Biochemist: The target is a conserved protein from Tepidicaulis, or possibly one domain of it: MRAPVLLIRLRPWQDVEWERARATLEAAHPDTPFWLLSAGQPLPSWAGAFFHEIWQDGAPRGPGRWLSLMRRLSWGGFAVIYDGEGPEDGAAQIKLWRFLVRPAPEWRVLRL

The starting minibinder is: GPTEEQMRNIVRGLIEDGWGVKNLEILAKWLEEDFDDFYREYGGSPDFLEEAQLKEKKEKLSLAKDFIEIMKEELAAQ

Predicted structure:
């Protein structure tokens, strides 16, 4: 391990979706620090123990905040970014990011 | 890569969220700087993996320019 893995959650998730996300991350990336980018909705009770870093600001409002987030995440050294939205669903900014994210991070769509 | 229809749908969503051409140009400039920085360090004698990374970075910059042109078209049509 070394580089962290980022999980993006920008819509409400049911408990079962959270459990599937945790199981997927643990199976694929043992002993890896996990970061969470989350909308400002409640988190499961175990999130604080599971995620090394939690960014609760959620989806940035407006393009300036999105660009700032994209720049920060592009240089954060993530090994993999998991997106909990489907390829045809989700915010336009996430779809744009999927195609233009710096080559270092691998982008995966998480099926929940 | 994305189809032209996928790109146009994304652009329409960006416009609804307050994005303009200038915002995409900022992103394209970041991708250009990323390519230029990598090329300066490795471009003279890249190994196999570095060559693949240069190609990917250039493709992403080209894609960003495509998004910009589509946004110009969509805004002009409004």
């Amino acid at each position: 391990m070394r580089a962290p893995v980022l999980l993006i959650r920008l819509r409400p998730w049911q408990d079962v979706e959270w459990e599937r996300a945790r199981a997927t991350l643990e199976a694929a990336h043992p002993d890896t620090p996990f970061w969470l980018l989350s909308a400002g909705q409640p988190l499961p009770s175990w999130a604080g123990a599971f995620f090394h870093e939690i960014w609760q600001d959620g989806a940035p409002r407006g393009p300036g905040r999105w660009l700032s987030l994209m720049r920060r995440l592009s240089w954060g050294g993530f090994a993999v970014i998991y997106d909990g939205e489907g390829p045809e669903d989700g915010a336009a900014q996430i779809k744009l990011w999927r195609f233009l994210v710096r080559p270092a991070p691998e982008w995966r769509v998480l099926r929940l | 890569g994305p189809t032209e229809e996928q790109m146009r749908n994304i652009v329409r969503g960006l416009i609804e969220d307050g994005w303009g051409v200038k915002n995409l140009e900022i992103l394209a400039k970041w991708l250009e700087e990323d390519f230029d920085d990598f090329y300066r360090e490795y471009g003279g004698s890249p190994d196999f993996l570095e060559e693949a990374q240069l190609k990917e970075k250039k493709e992403k910059l080209s894609l960003a320019k495509d998004f910009i042109e589509i946004m110009k078209e969509e805004l002009a049509a409004q």

Structural biologist: Nothing here rests on measurement; all structures and outcomes are computed predictions.

Biochemist: How does predicted affinity change with E56D, in the binder's third helix?

Structural biologist: It holds steady. Glu56 has no lasting target contact. The shorter Asp56 keeps the charge and touches the target's Pro103, while binder Lys60 reaches Val101, but these contacts bring no evident benefit. The starting design remains the reference.

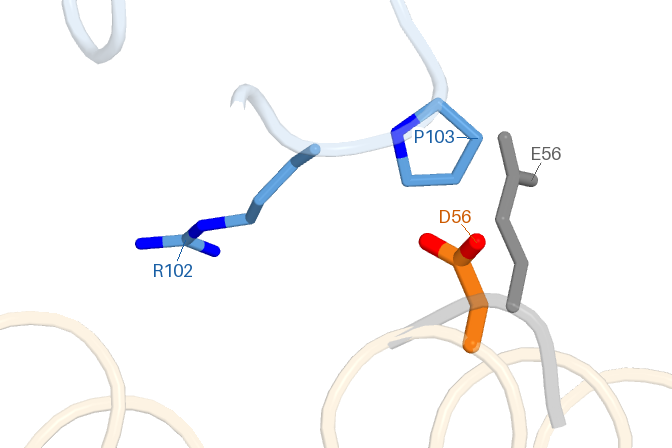
E56D near target Arg102 and Pro103, with the old side chain gray, the new one orange and target residues blue. Here and below, any dashes link polar atoms that lie close in one sampled model; some don't hold up in repeat predictions, and the text doesn't count them.

Biochemist: If L14K/D17N, in the first helix, were the only difference, would binding stay the same?

Structural biologist: No, it is predicted to weaken greatly. In the reference, Leu14 rests against the target's Ala92, Gln93 and Leu96, and Asp17 hydrogen-bonds to Gln93. The variant has no reliable pose. Putting a charge on a largely nonpolar patch may be costly, but the two mutations cannot be separated.

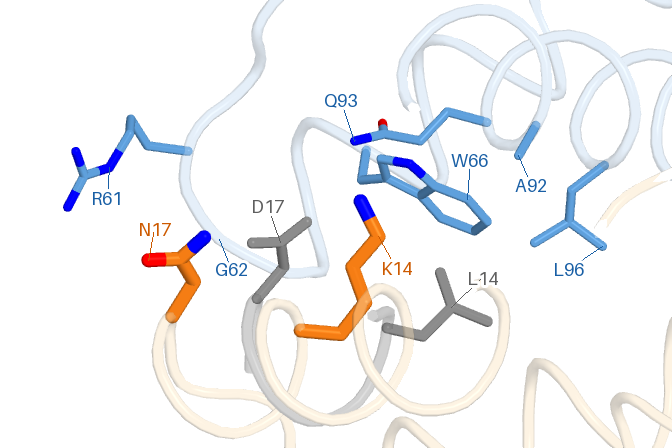
L14K/D17N with target residues including Ala92, Gln93 and Leu96.

Biochemist: How does the L24R variant, altered in the second helix, bind compared with the reference?

Structural biologist: Far more weakly, by prediction. Leu24 lies against the target's Leu96, and with arginine the binder finds no convincing placement. A long, charged side chain probably cannot be accommodated in this hydrophobic cluster.

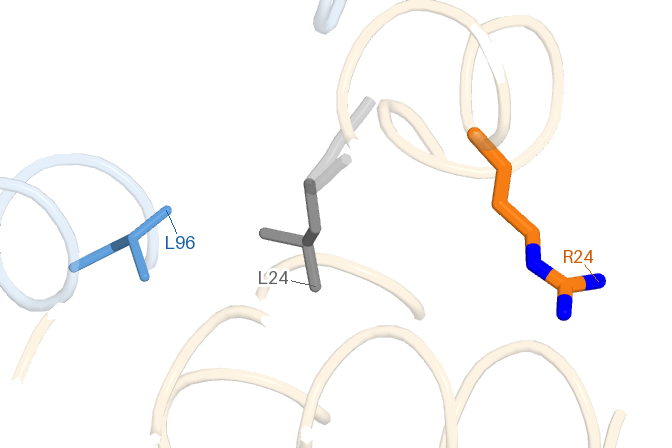
L24R laid onto the reference pose, beside target Leu96.

Biochemist: What does I10F/F67W, in the first and third helices, do to predicted affinity?

Structural biologist: It falls sharply. Binder Ile10 contacts the target's Lys95, Leu96 and Phe99, and binder Phe67 covers Leu96 and Leu100. Both replacements are hydrophobic but larger, and no dependable complex emerges. Either or both may overcrowd the space around Leu96.

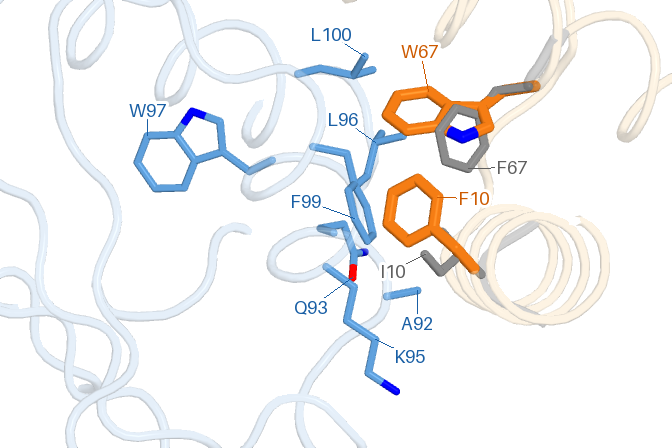
I10F/F67W laid onto the reference pose, with target residues including Lys95, Leu96, Phe99 and Leu100.

Biochemist: Would L27I/E56D, in the second and third helices, leave binding unchanged?

Structural biologist: No, predicted binding strengthens, and this becomes the reference. Leu27 touches the target's Leu96 and Leu100, whereas the differently branched Ile27 meets its Leu67. Binder Trp30 adds contacts with target Met70 and Trp75, and binder Asp34 also reaches Trp75. Asp56 has no stable contact and was neutral alone, so improved packing around Ile27 is the likelier explanation, though the pair may cooperate.

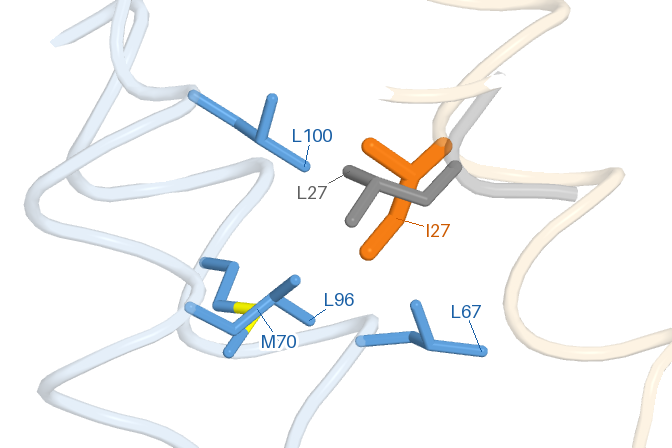
L27I with target Leu67, Met70, Leu96 and Leu100.

Biochemist: How does A64L, in the third helix, compare with that reference?

Structural biologist: It is expected to bind more weakly. Both alanine and leucine touch the target's Leu100, but the binder shifts. Its Ile26 and Ile27 pick up target Pro63, and Ile27 also Trp66, while its loop residue Trp19 loses target Pro63, Leu67 and Met70. The extra bulk seems to lever the binder out of position.

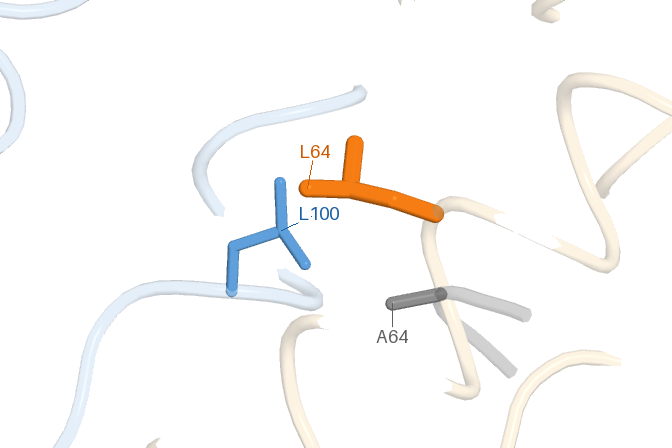
A64L beside target Leu100.

Biochemist: Describe the change in predicted affinity from L14I/D34N, in the first and second helices.

Structural biologist: It falls. Ile14 keeps leucine's target partners, Ala92, Gln93 and Leu96, but Asn34 lacks aspartate's contact with Trp75. The pose moves: binder Trp19 leaves target Leu67 and Met70 for Arg61 and Gly62, and binder Asp17 loses its hydrogen bond to Gln93. A new bond from binder Asn23 to the Arg61 backbone apparently cannot compensate. Either mutation could be responsible.

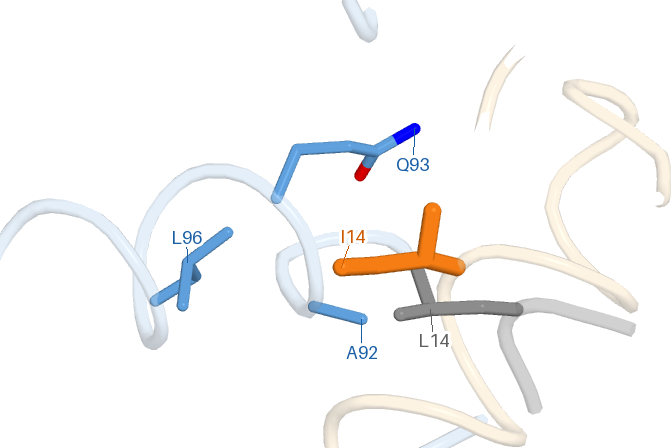
L14I with target Ala92, Gln93 and Leu96, the old binder laid onto the new pose.

Biochemist: With W30Q alone, in the second helix, would binding remain the same?

Structural biologist: No, the prediction is that it decreases. Trp30 spans the target's Leu67, Met70, Arg71 and Trp75; glutamine retains only Leu67. Binder Leu31 also loses target Leu100, and binder Asp34 loses Trp75. A smaller, polar side chain probably cannot replace the broad face of the indole ring.

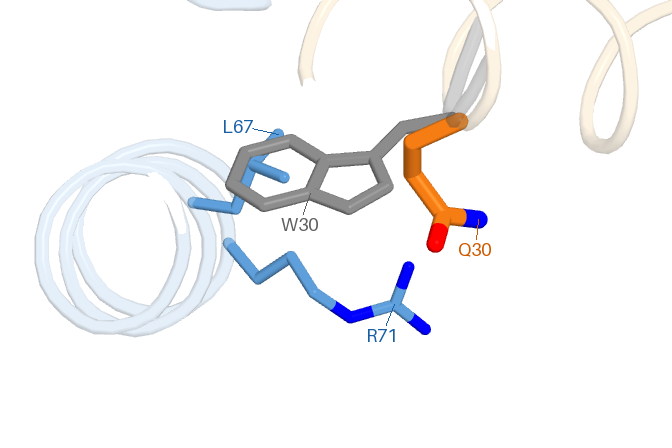
W30Q with target Leu67 and Arg71, the old binder laid onto the new pose.

Biochemist: How does the N23K/K60S variant, changed in the second and third helices, bind?

Structural biologist: Less tightly than the reference, as modelled. Asn23 touches the target's Pro63 and Leu67, while Lys23 has no steady partner. Ser60 trades lysine's packing against target Leu100, Val101 and Arg102 for a hydrogen bond to the Leu100 backbone. Binder Asp56 and Glu59 engage Arg102, the latter by a salt bridge, but binder Trp19 loses target Pro63, Leu67 and Met70. That lost packing may outweigh the gains, whichever mutation causes it.

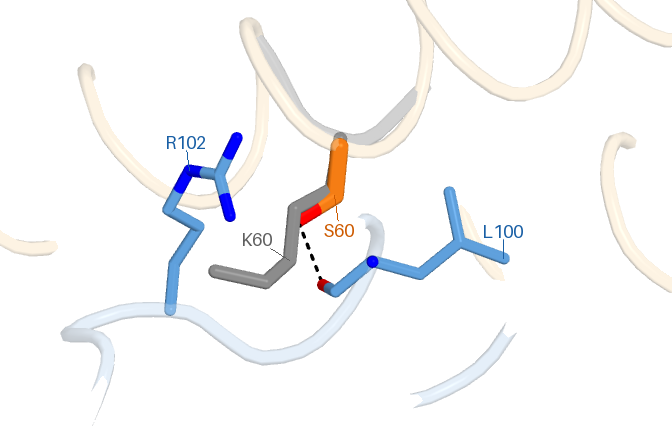
K60S with target Leu100 and Arg102, the old binder laid onto the new pose.

Biochemist: What happens to predicted affinity with A64Y, in the third helix?

Structural biologist: It drops steeply. Tyrosine reaches the target's Leu96 as well as alanine's partner Leu100, but the binder is displaced. Although its Ile27 gains target Trp66, its Asp17 loses the Gln93 hydrogen bond and its Trp19 loses target Leu67 and Met70. Together with A64L, this suggests there is room only for a small side chain.

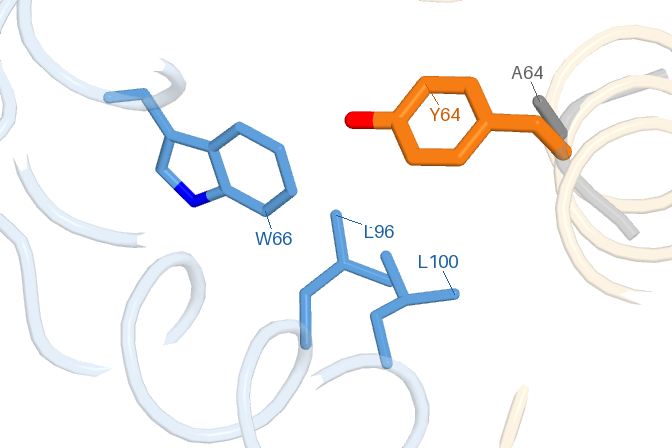
A64Y with target Trp66, Leu96 and Leu100, the old binder laid onto the new pose.

Biochemist: If L31E, in the second helix, were the only change, would binding be the same?

Structural biologist: No, it is predicted to increase, making this the reference. Glu31 touches the target's Leu100 as leucine did, presumably through its methylene groups. Binder Ile27 gains Leu100 and binder Asp56 forms a salt bridge with target Arg102, though binder Trp30 and Asp34 lose Trp75. Added negative charge may suit this arginine-rich target, but Glu31 makes no salt bridge to it, so the benefit may be indirect.

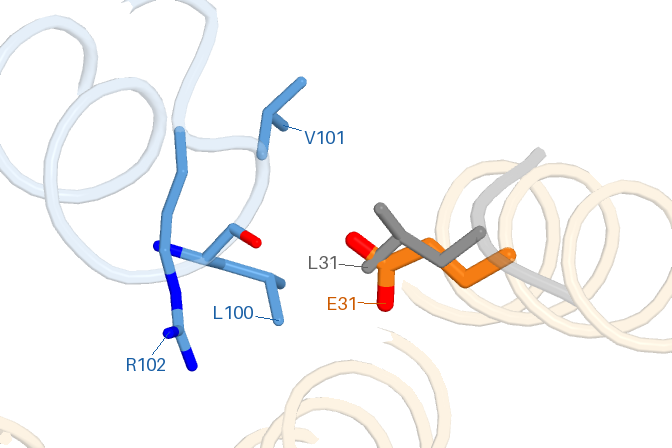
L31E with target Leu100, Val101 and Arg102.

Biochemist: How does D17N/L24I, in the first and second helices, bind relative to this reference?

Structural biologist: Far more weakly, in the prediction. Asp17 now hydrogen-bonds to the target's Gly62 backbone and to Gln93, while Leu24 contacts Leu96. The variant has no trustworthy pose. Asparagine removes a charge and isoleucine moves a branch, and either could upset the fit. Both variants containing D17N fare badly, but neither isolates it.

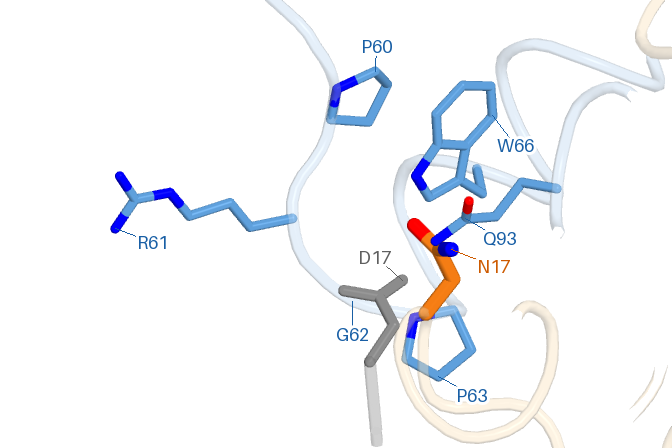
D17N laid onto the reference pose, with target residues including Gly62 and Gln93.

Biochemist: How does predicted affinity respond to P2E/K60R, in the N-terminal loop and third helix?

Structural biologist: It falls a long way. Glu2 gives up proline's contact with the target's Phe99, which binder Thr3, Gln6 and Met7 touch instead. Lys60 hydrogen-bonds to the target's Val101 backbone and contacts Arg102; Arg60 lies against Leu100 and Arg102 without that bond. Binder Leu24 loses Leu96, and binder Ile27 and Glu31 lose Leu100. The central packing appears to loosen, through either mutation or both.

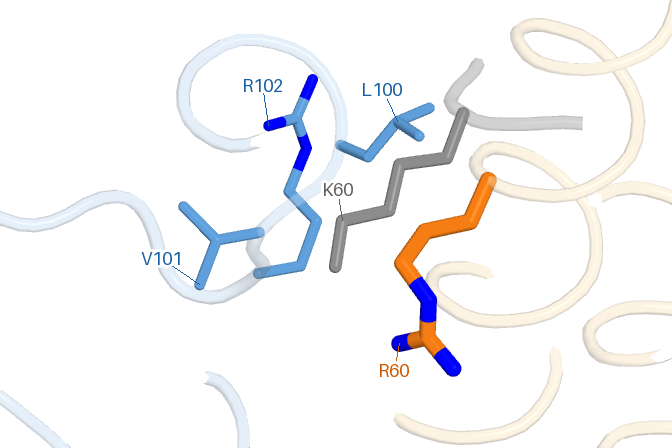
K60R with target Leu100, Val101 and Arg102.

Biochemist: Would binding hold steady with L14K/K60N, in the first and third helices?

Structural biologist: No, a large decrease is expected, and the binder cannot be placed with confidence. Lysine again replaces the leucine facing the target's Ala92, Gln93 and Leu96, while Asn60 may be too short to reach the Val101 backbone. The repeat casts suspicion on L14K, although it never appears alone.

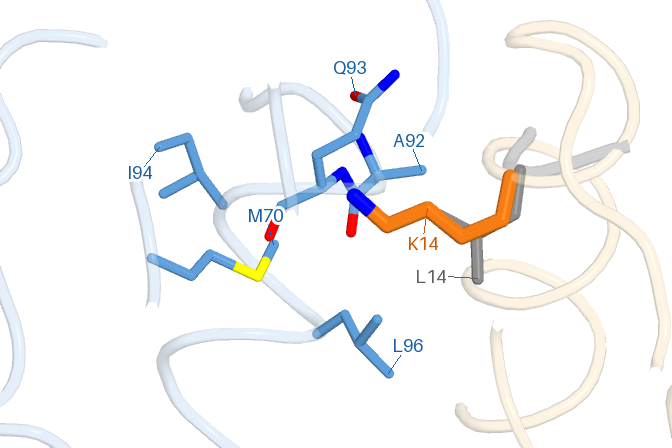
L14K laid onto the reference pose, with target residues including Ala92, Gln93 and Leu96.

Biochemist: How does the D56P/E59D variant, with both mutations in the third helix, bind?

Structural biologist: Much more weakly than the reference, by prediction, with no well-defined pose. Asp56 forms the salt bridge to the target's Arg102, which Glu59 only grazes. Proline removes that charge and may distort the helix, and aspartate at 59 is shorter and less helix-friendly. Their shares are unresolved.

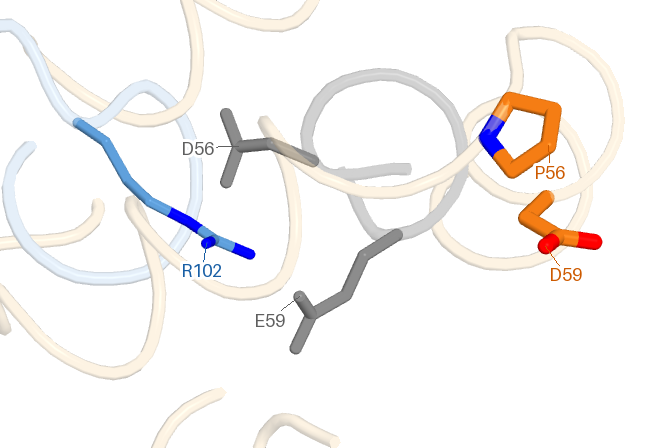
D56P/E59D laid onto the reference pose, near target Arg102.

Biochemist: What is the change in predicted affinity from D17Y/L63M, in the first and third helices?

Structural biologist: It falls heavily. Tyr17 touches the target's Gln93 but loses aspartate's hydrogen bonds to it and to Gly62. Binder Met63 keeps leucine's contact with target Leu100 and adds Phe99, yet binder Leu24 loses Leu96, and binder Glu31 and Phe67 lose Leu100. Lost polar anchoring and disturbed packing may both contribute.

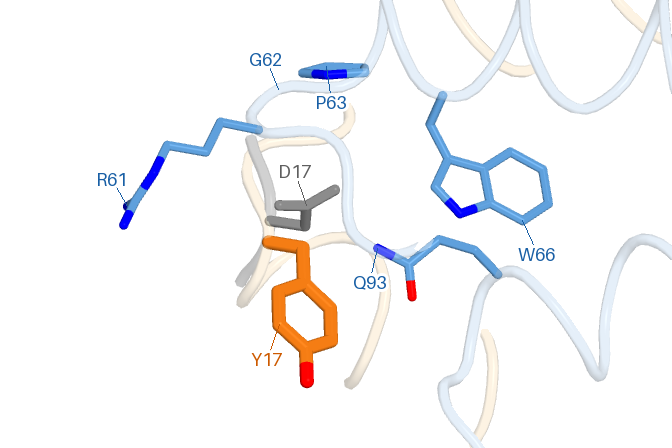
D17Y with target residues including Gly62, Pro63 and Gln93.

Biochemist: Which design is best overall?

Structural biologist: The one carrying L27I/L31E/E56D, which has a confidently modelled interface and is predicted to bind far better than the start: GPTEEQMRNIVRGLIEDGWGVKNLEIIAKWEEEDFDDFYREYGGSPDFLEEAQLKDKKEKLSLAKDFIEIMKEELAAQ

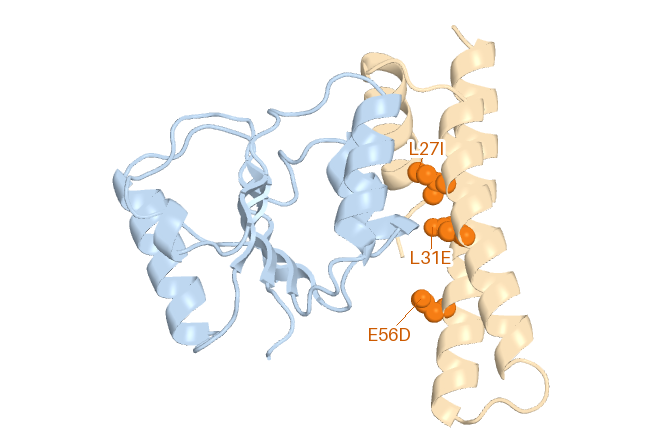
The final complex, with the target pale blue, the binder pale orange and the side chains that differ from the start as orange spheres.

Biochemist: What does this target want from a binder?

Structural biologist: The predictions favor closely fitted hydrophobic side chains over the target's Leu96, Phe99 and Leu100, supplied by binder Ile10, Leu14, Leu24, Ile27, Leu63 and Phe67, with a small alanine at 64. They favor broad aromatic rings at binder positions 19 and 30: Trp19 spans target Pro63, Trp66, Leu67, Met70, Gln93 and Leu96, and Trp30 covers Leu67 and Arg71.

Around that center, they favor glutamate at binder position 31. The preferred design also has Asp17 bonding to target Gly62 and Gln93, Lys60 to the Val101 backbone and Asp56 to Arg102, although paired mutations leave the worth of each bond uncertain.

They disfavor arginine at 24, bulk at 64 and glutamine at 30, and, less certainly, lysine at 14, larger residues at 10 and 67, and proline at 56. New contacts seem a poor trade whenever they come with Trp19 leaving the target's Leu67 and Met70.